# Shaping a minibinder for a DUF4365 protein

A phenylalanine on a target helix meets hydrophobic side chains from neighbouring helices of a 73-residue minibinder. It belongs to a DUF4365 domain-containing protein from Planctomycetia, whose binding site spans helices, strands and loops.

Target sequence: MTELHKLDSKNSRAPKQLGDFGEGLVTYTLIRKGFEVACVDHVGADLIAQREHSKIAVSVKTRMFRQGSVESRGVVFEFSHLNKLEHFAQRFDLDPVLALAVCMADDGTIHLFIMRVADIRLKLKAVKHGYRFQFSKKHLPNTIALPFVDYSCWSNEQIGQGLFDESRATAQS

Starting binder: ETLKEIIEAILKEAEEEDDDDDDSKKYKIRPVGSDYYALQKGFEDLAKFFSDNNMDDIALSFLKLLAFFLKIN

Computed backbone of the complex, before any changes:
């Protein structure tokens, strides 16, 4: 059996499919939040979106974790990546936004974190090459409580509990 | 400013850079008309990738999540 928990750290073929999935998930989420969305290539952003008075340029980062991963679950939002996104966004008067999709294959959950780059730079801890963002099980309750983090979560286990639940149908309709 | 106007501004500026880039690496911008299509394709492509690499349990997990998204929409 391939050691799947290392897919995100050692897979030089970290596949285009994972990135494409992340873009699709963010597109879906933004449309349900009322945005019109377009995909862009080769510009420092992956998506642009607009609703009413909000115009954003979105970079999508996607990670996958498998059972057996003992490493700390987090990412560093690199300065160079944020700079490119900000440069593009500034040229077209868009607000630079970062979306992080995390697929937890070991418990069948998907977590989506959407943040303004301005909040990343102001509020996250800087490390050598960027800003640290943590989402391990220990850190997750505090991370999702951050007021500048737009959080969504989907779970196979919750499909039977919440998919046809009146509370979920009301919130999603 | 609408999304259409934003797209037009980006494409116009790409033309005006006038680099004569024959690599065809100019901006490609495609509006998304349906939230399901991009997400469904993403799930299907990722599940196929996992299946092609003998990770069928992960592929199945992602297809179950796709079924969830299709049912709530």
């Amino acid at each position: 059996m391939t050691e799947l928990h290392k897919l995100d750290s050692k897979n030089s073929r970290a596949p285009k499919q994972l990135g494409d999935f992340g873009e699709g998930l963010v597109t879906y989420t933004l449309i349900r939040k009322g945005f019109e969305v377009a995909c862009v290539d080769h510009v420092g952003a992956d998506l642009i979106a607009q609703r009413e008075h909000s115009k954003i340029a979105v970079s999508v980062k996607t990670r996958m974790f498998r059972q057996g991963s003992v490493e700390s679950r987090g990412v560093v939002f690199e300065f160079s990546h944020l700079n490119k996104l900000e440069h593009f966004a500034q040229r077209f008067d868009l607000d630079p936004v970062l979306a992080l999709a995390v697929c937890m294959a070991d418990d069948g959950t998907i977590h989506l974190f959407i943040m303004r780059v301005a909040d990343i730079r102001l509020k996250l801890k800087a490390v050598k090459h960027g800003y640290r963002f943590q989402f391990s099980k220990k850190h997750l309750p505090n991370t999702i409580a951050l007021p500048f983090v737009d959080y969504s979560c989907w779970s196979n286990e919750q499909i039977g509990q919440g998919l046809f639940d009146e509370s979920r149908a009301t919130a999603q309709s | 400013e609408t999304l259409k106007e934003i797209i037009e501004a980006i494409l116009k500026e790409a033309e005006e850079e006038d680099d004569d880039d024959d690599d065809s690496k100019k901006y490609k911008i495609r509006p998304v008309g349906s939230d399901y299509y991009a997400l469904q394709k993403g799930f299907e492509d990722l599940a196929k990738f996992f299946s092609d690499n003998n990770m069928d349990d992960i592929a199945l997990s992602f297809l179950k999540l796709l079924a969830f998204f299709l049912k709530i929409n």

Every structure and binding effect described here is a computational prediction, not a measurement. Each round mutates the template, meaning the best binder so far.

## Round 1

What does L3F+F49Y+M55E do? In the binder's first helix, L3 lies against target E36, V37, I48 and Q50. Binder F49, in the third helix, meets target P15 and Q17, while loop residue M55 has no lasting partner.

Result: Predicted binding is stronger, and this becomes the template. The larger F3 also reaches target A38 and A49, Y49 keeps the same neighbours, and E55 forms a salt bridge with target R66. Fuller packing and charge pairing may both help, though neither is isolated.

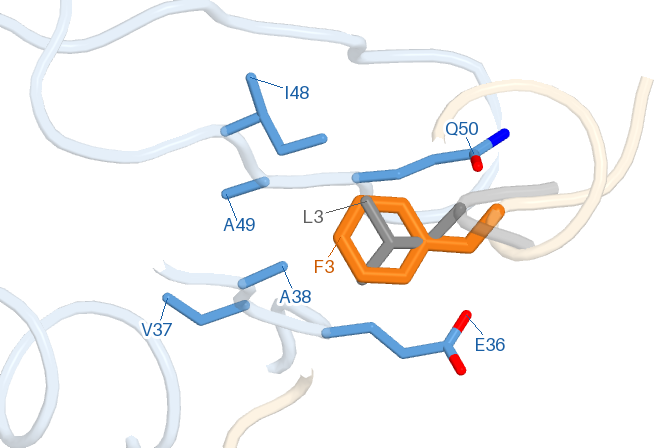
L3F, old side chain gray and new orange, with target E36, V37, A38, I48, A49 and Q50 in blue. In every panel, a dashed line is a polar contact in that particular model; the text counts only contacts that most of the models share.

## Round 2

How does E13Y+D52E+N53R fare? Binder E13, in the first helix, pairs with target R91 and touches F92. The binder's D52 and N53, in the third, make no steady target contact.

Result: Predicted binding is essentially unchanged, so the template stays. Y13 hydrogen-bonds to target R91 and rests against R91 and F92, but binder E17 loses its salt bridge to that arginine. The effects may cancel. Binder E52 and R53 find no partner.

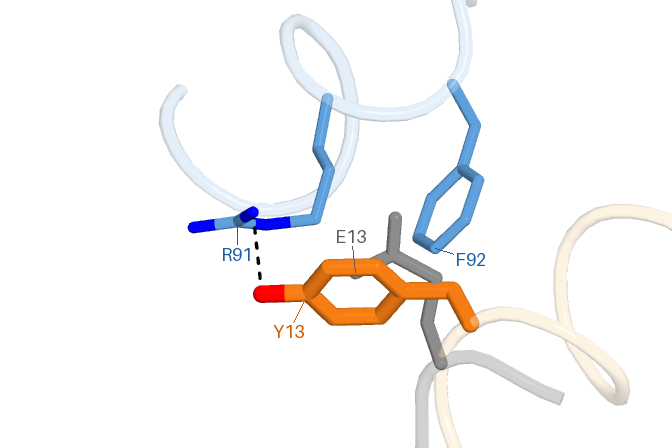
E13Y beside target R91 and F92.

## Round 3

What follows from E1T+E13K+F62M? The binder's terminal E1 grazes target Q50, and E13 pairs with target R91. In the fourth helix, F62 sits against target M64, C103 and I110.

Result: The variant is dropped, with weaker predicted binding. T1 gains a backbone hydrogen bond to target Q50, but K13 loses the salt bridge and M62 has no stable contact. Placing a positive charge near arginine and removing aromatic packing are both plausible costs.

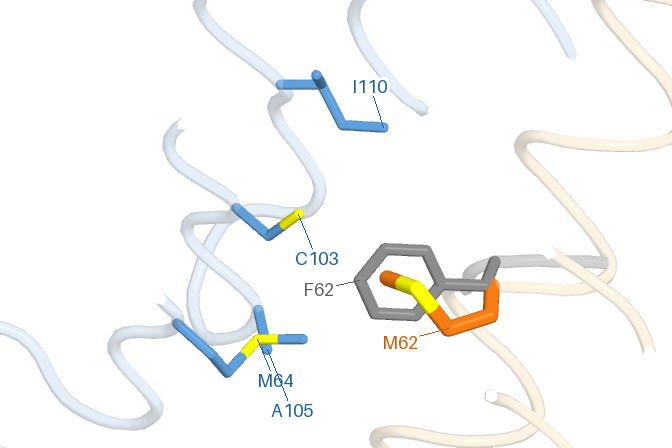
F62M with target M64, C103, A105 and I110.

## Round 4

What happens with F43K+L46T in the third helix? Binder F43 contacts target F21 and I110, while L46 lies against target Q17, L18 and F21.

Result: Predicted binding is far weaker, and the template stands. The binder cannot be placed reliably, so its new contacts are unknown. A charged lysine and a small polar threonine probably suit this largely hydrophobic patch poorly.

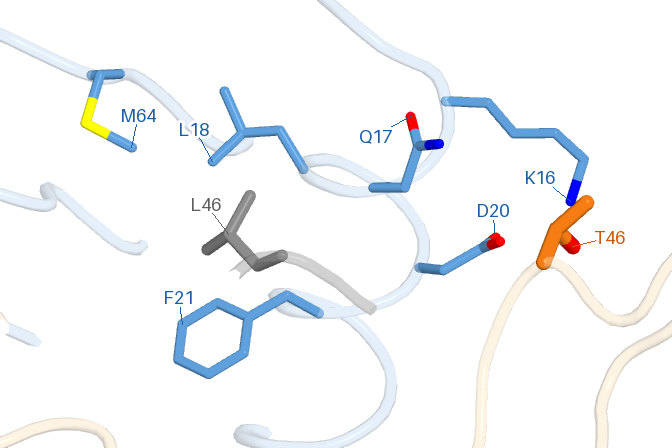
L46T overlaid on the template's pose, near target Q17, L18, F21 and M64.

## Round 5

What is the effect of E55L+S61A? Binder E55 holds the salt bridge to target R66, and S61, in the fourth helix, only brushes target A105, G108 and N156.

Result: Binding is predicted to be weaker, so neither mutation is kept. L55 touches target L4 instead, while A61 remains marginal. The lost charge pair is the likelier cause, although the mutations are not tested separately.

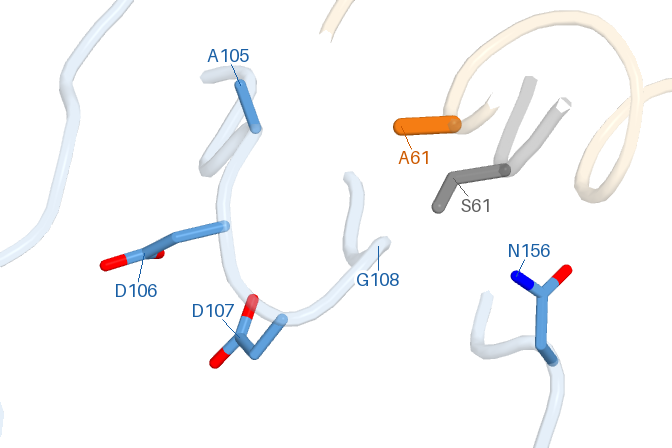
S61A near target A105, G108 and N156.

## Round 6

Where does F3N+E55N+L65M lead? Binder F3 covers the target strands around V37 and I48, and E55 pairs with target R66. In the fourth helix, L65 meets target I110, W154, S155 and N156.

Result: Much weaker predicted binding leaves the template in place. No dependable arrangement of the complex emerges. Removing a ring, removing a charge and reshaping a hydrophobic side chain could each disturb a separate part of the interface.

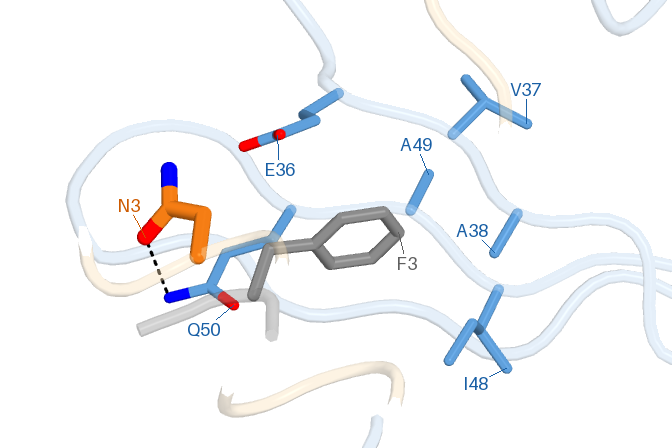
F3N with target E36, V37, A38, I48, A49 and Q50.

## Round 7

How does E13Y+D45A+F50L compare? Binder E13 still engages target R91 and F92. In the third helix, D45 skims target Q17 and F50 touches target M64.

Result: This becomes the template, with stronger predicted binding. Y13 repeats its round 2 contacts, A45 settles against target Q17 and D20, and L50 retains target M64. Removing an acid near target D20 may relieve repulsion. The earlier combination containing E13Y brings no gain, which points tentatively toward the other mutations.

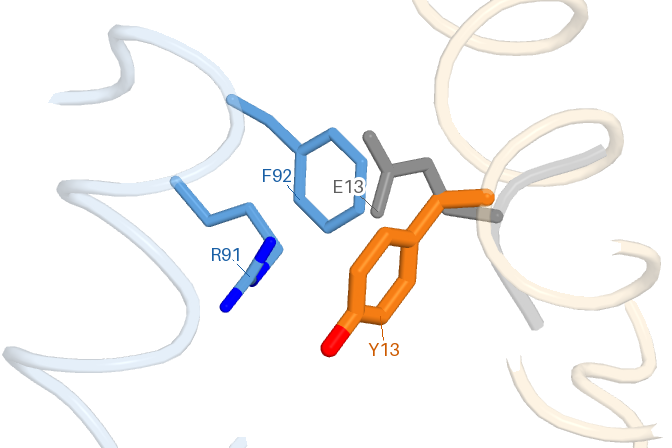
E13Y alongside target R91 and F92.

## Round 8

What comes of F3V+I6V+K64Q? Binder F3 spans the target strands, nearby I6 contacts target K55 and L94, and K64, in the fourth helix, scarcely reaches target N156.

Result: Predicted binding is much weaker, and the variant is discarded. Its position on the target is uncertain. Valines may be too short to fill the space beneath the first helix, consistent with round 6, which also removes the binder's F3 ring.

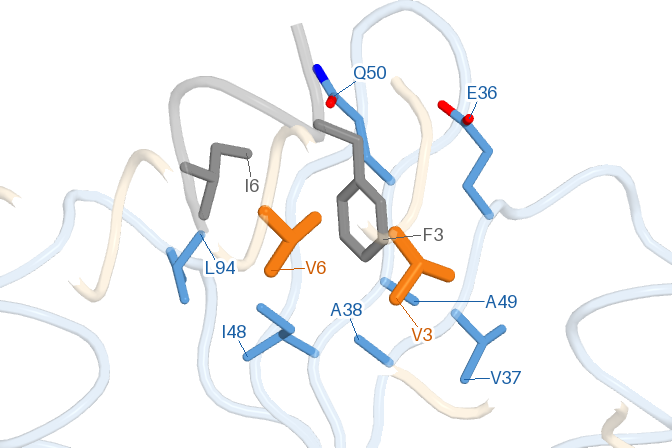
F3V+I6V overlaid on the template's pose, with target V37, I48, Q50 and L94.

## Round 9

What does I6L+P31Q change? Binder I6 lies against target K55 and L94, while loop residue P31 lightly touches target V37 and A38.

Result: Both mutations carry forward, as predicted binding is stronger. L6 keeps target L94 and exchanges target K55 for I48, and Q31 hydrogen-bonds to target E36. Leucine's different branching may fit this hydrophobic spot better, while glutamine offers a hydrogen-bond donor that proline lacks.

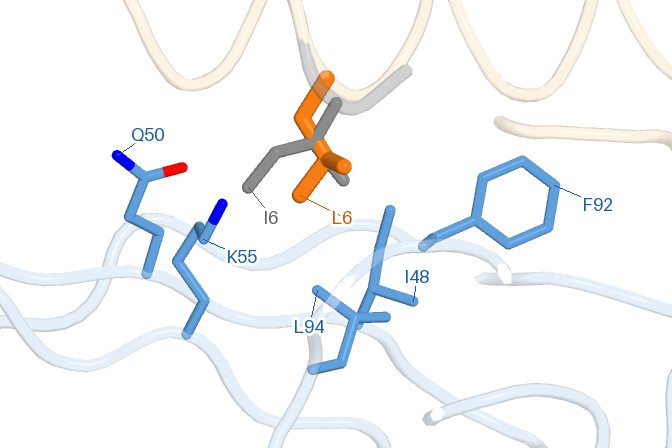
I6L among target I48, Q50, K55, F92 and L94.

## Round 10

What about L6G+Y49W? Binder L6 rests on target I48 and L94. Binder Y49 contacts target A14, Q17, L18 and M64 and hydrogen-bonds to target R66.

Result: The prediction is for far weaker binding, and the template holds. There is no trustworthy pose to inspect. Glycine removes packing and can destabilize a helix, while tryptophan adds bulk and lacks tyrosine's hydroxyl; either could be responsible.

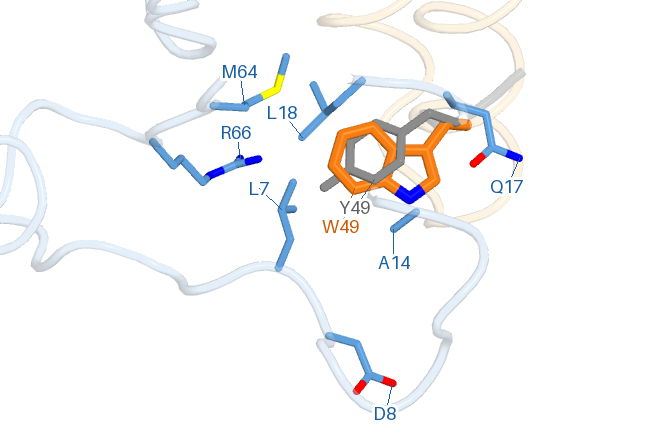
Y49W with target A14, Q17, L18, M64 and R66.

## Round 11

How does the binder respond to R30I+S61K+F62Y? Its loop residue R30 shares a backbone hydrogen bond with target C39, S61 grazes target G108 and N156, and F62 now meets target A105, G108 and I110.

Result: Stronger predicted binding makes this the template. I30 preserves the backbone bond, and K61 leans on target G108. Y62 packs along target G108, T109 and I110 and hydrogen-bonds to the backbone of target M104 and T109. Tyrosine plausibly helps by adding a polar anchor while keeping the ring removed in round 3.

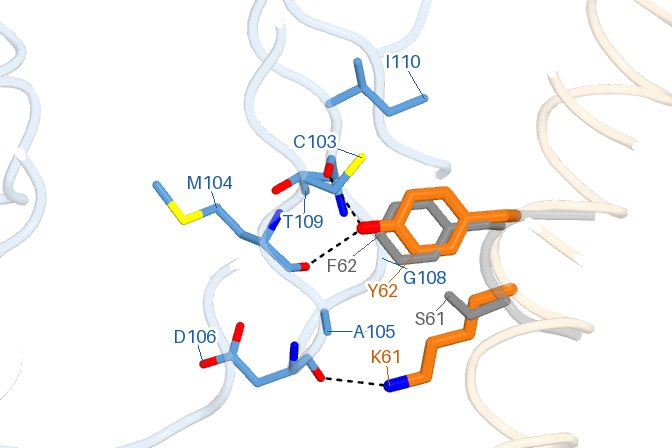
F62Y+S61K beside target M104, G108, T109 and I110.

## Round 12

What happens with D18L+F68L? Binder D18, in the first helix, has no steady partner, and F68, in the fourth, touches target I159.

Result: Predicted binding is stronger, and the template takes both mutations. L18 reaches target V43, while L68 contacts target N156 and I159. Binder L39 and F43 also gain contact with target W154. The benefit may come from added hydrophobic contact, repacking around that tryptophan, or both.

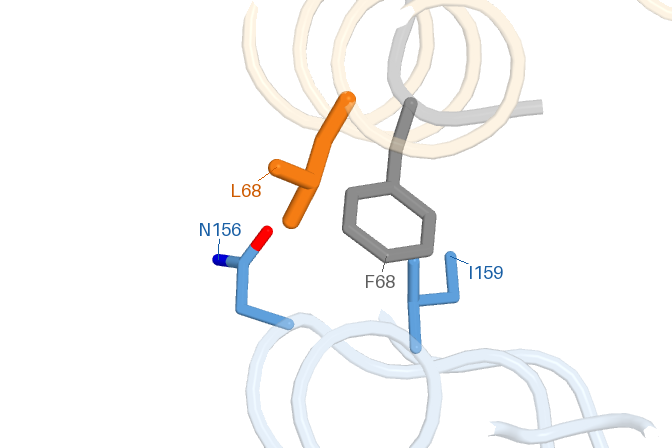
F68L with target N156 and I159.

## Round 13

How does I7F+L39W+D52Q fare? Binder I7, in the first helix, touches target A38. In the third, L39 sits among target L25, Y28 and W154, and D52 hydrogen-bonds to target Q17.

Result: With far weaker predicted binding, the variant is set aside. F7 adds target V40 and I48 and Q52 keeps the hydrogen bond, but W39 loses target W154. The binder shifts, and its I29, Q31 and V32 lose contacts, suggesting that the larger rings crowd the interface.

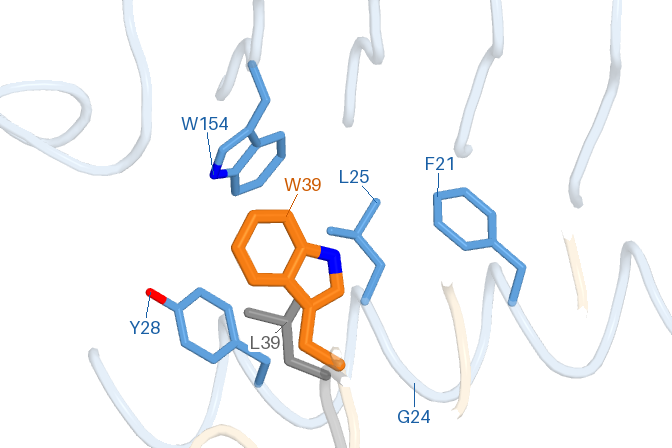
L39W among target F21, G24, L25, Y28 and W154.

## Round 14

What does Q31G+L65A+L68M do? Binder Q31 hydrogen-bonds to target E36. Binder L65 lies along target W154, S155, N156 and I159, with L68 also meeting target N156 and I159.

Result: Binding is predicted to be much weaker, so the template remains. None of the new residues holds a steady target contact. Losing the loop's hydrogen bond together with the fourth helix's packing probably explains the drop.

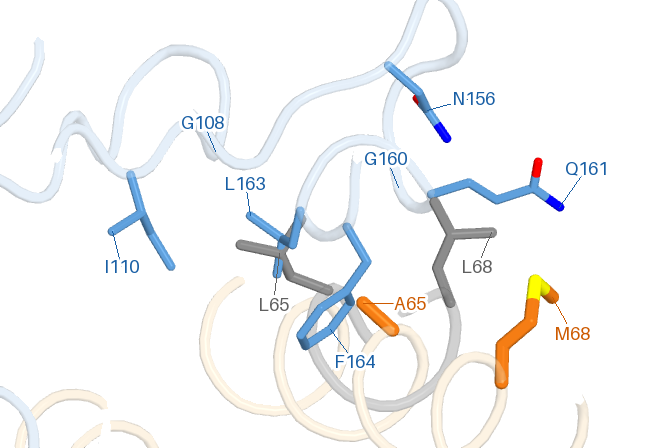
L65A+L68M near target I110, N156, G160 and F164.

## Round 15

What follows from I10Y+F43Y+Y49T? Binder I10, in the first helix, contacts target I48, F88 and F92. Binder F43 meets target F21, I110 and W154, and Y49 covers target L4, P15, Q17, L18 and M64.

Result: Predicted binding is far weaker, and nothing carries forward. The modelled complex is too uncertain for contacts to explain why. The new tyrosines may force hydroxyls into hydrophobic spaces, while threonine probably cannot cover the surface a ring does.

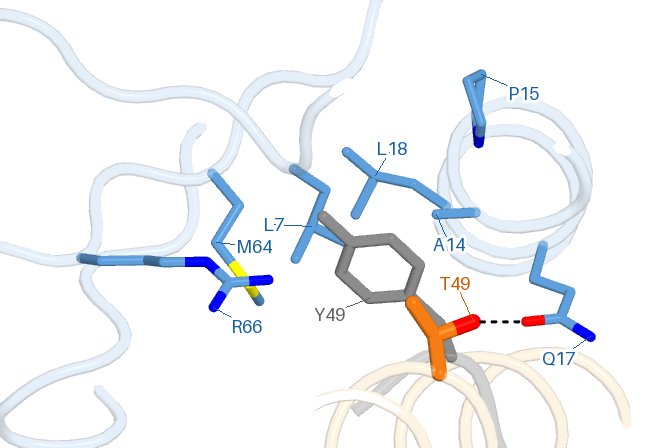
Y49T with target P15, Q17, L18, M64 and R66.

## The resulting design

The best design comes from round 12, with far stronger predicted binding than the start. It carries L3F+I6L+E13Y+D18L+R30I+P31Q+D45A+F49Y+F50L+M55E+S61K+F62Y+F68L.

Final binder: ETFKELIEAILKYAEEELDDDDDSKKYKIIQVGSDYYALQKGFEALAKYLSDNNEDDIALKYLKLLALFLKIN

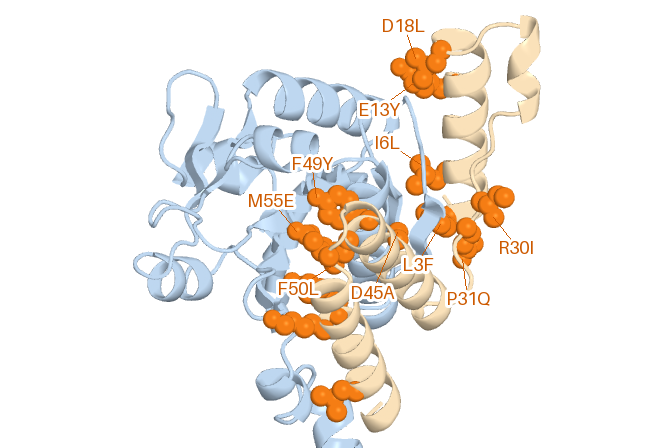
The final complex, target pale blue and binder pale orange, with side chains that differ from the start as orange spheres.

## What does this target want from a binder?

The predictions favor closely fitted hydrophobic side chains, though grouped mutations make each preference an inference. In the binder's first helix, that means an aromatic F3 over the target strands, with aliphatic L6 and I10 around target I48. In the third, L39, F43 and L46 cover the patch around target F21, Y28 and W154, and Y49 spreads across target Q17, L18 and M64. In the fourth, L65 and L68 meet target N156 and I159.

Polar groups are favored where they have partners: binder Q31 with target E36, an acidic E55 with target R66, and Y62 with the backbone of target M104 and T109.

The predictions argue against combinations that shrink binder positions 3, 6, 49 or 65, add polarity at 43 or 46, remove the acid at 55 or the ring at 62, or introduce bulkier rings at 7, 10, 39 or 49.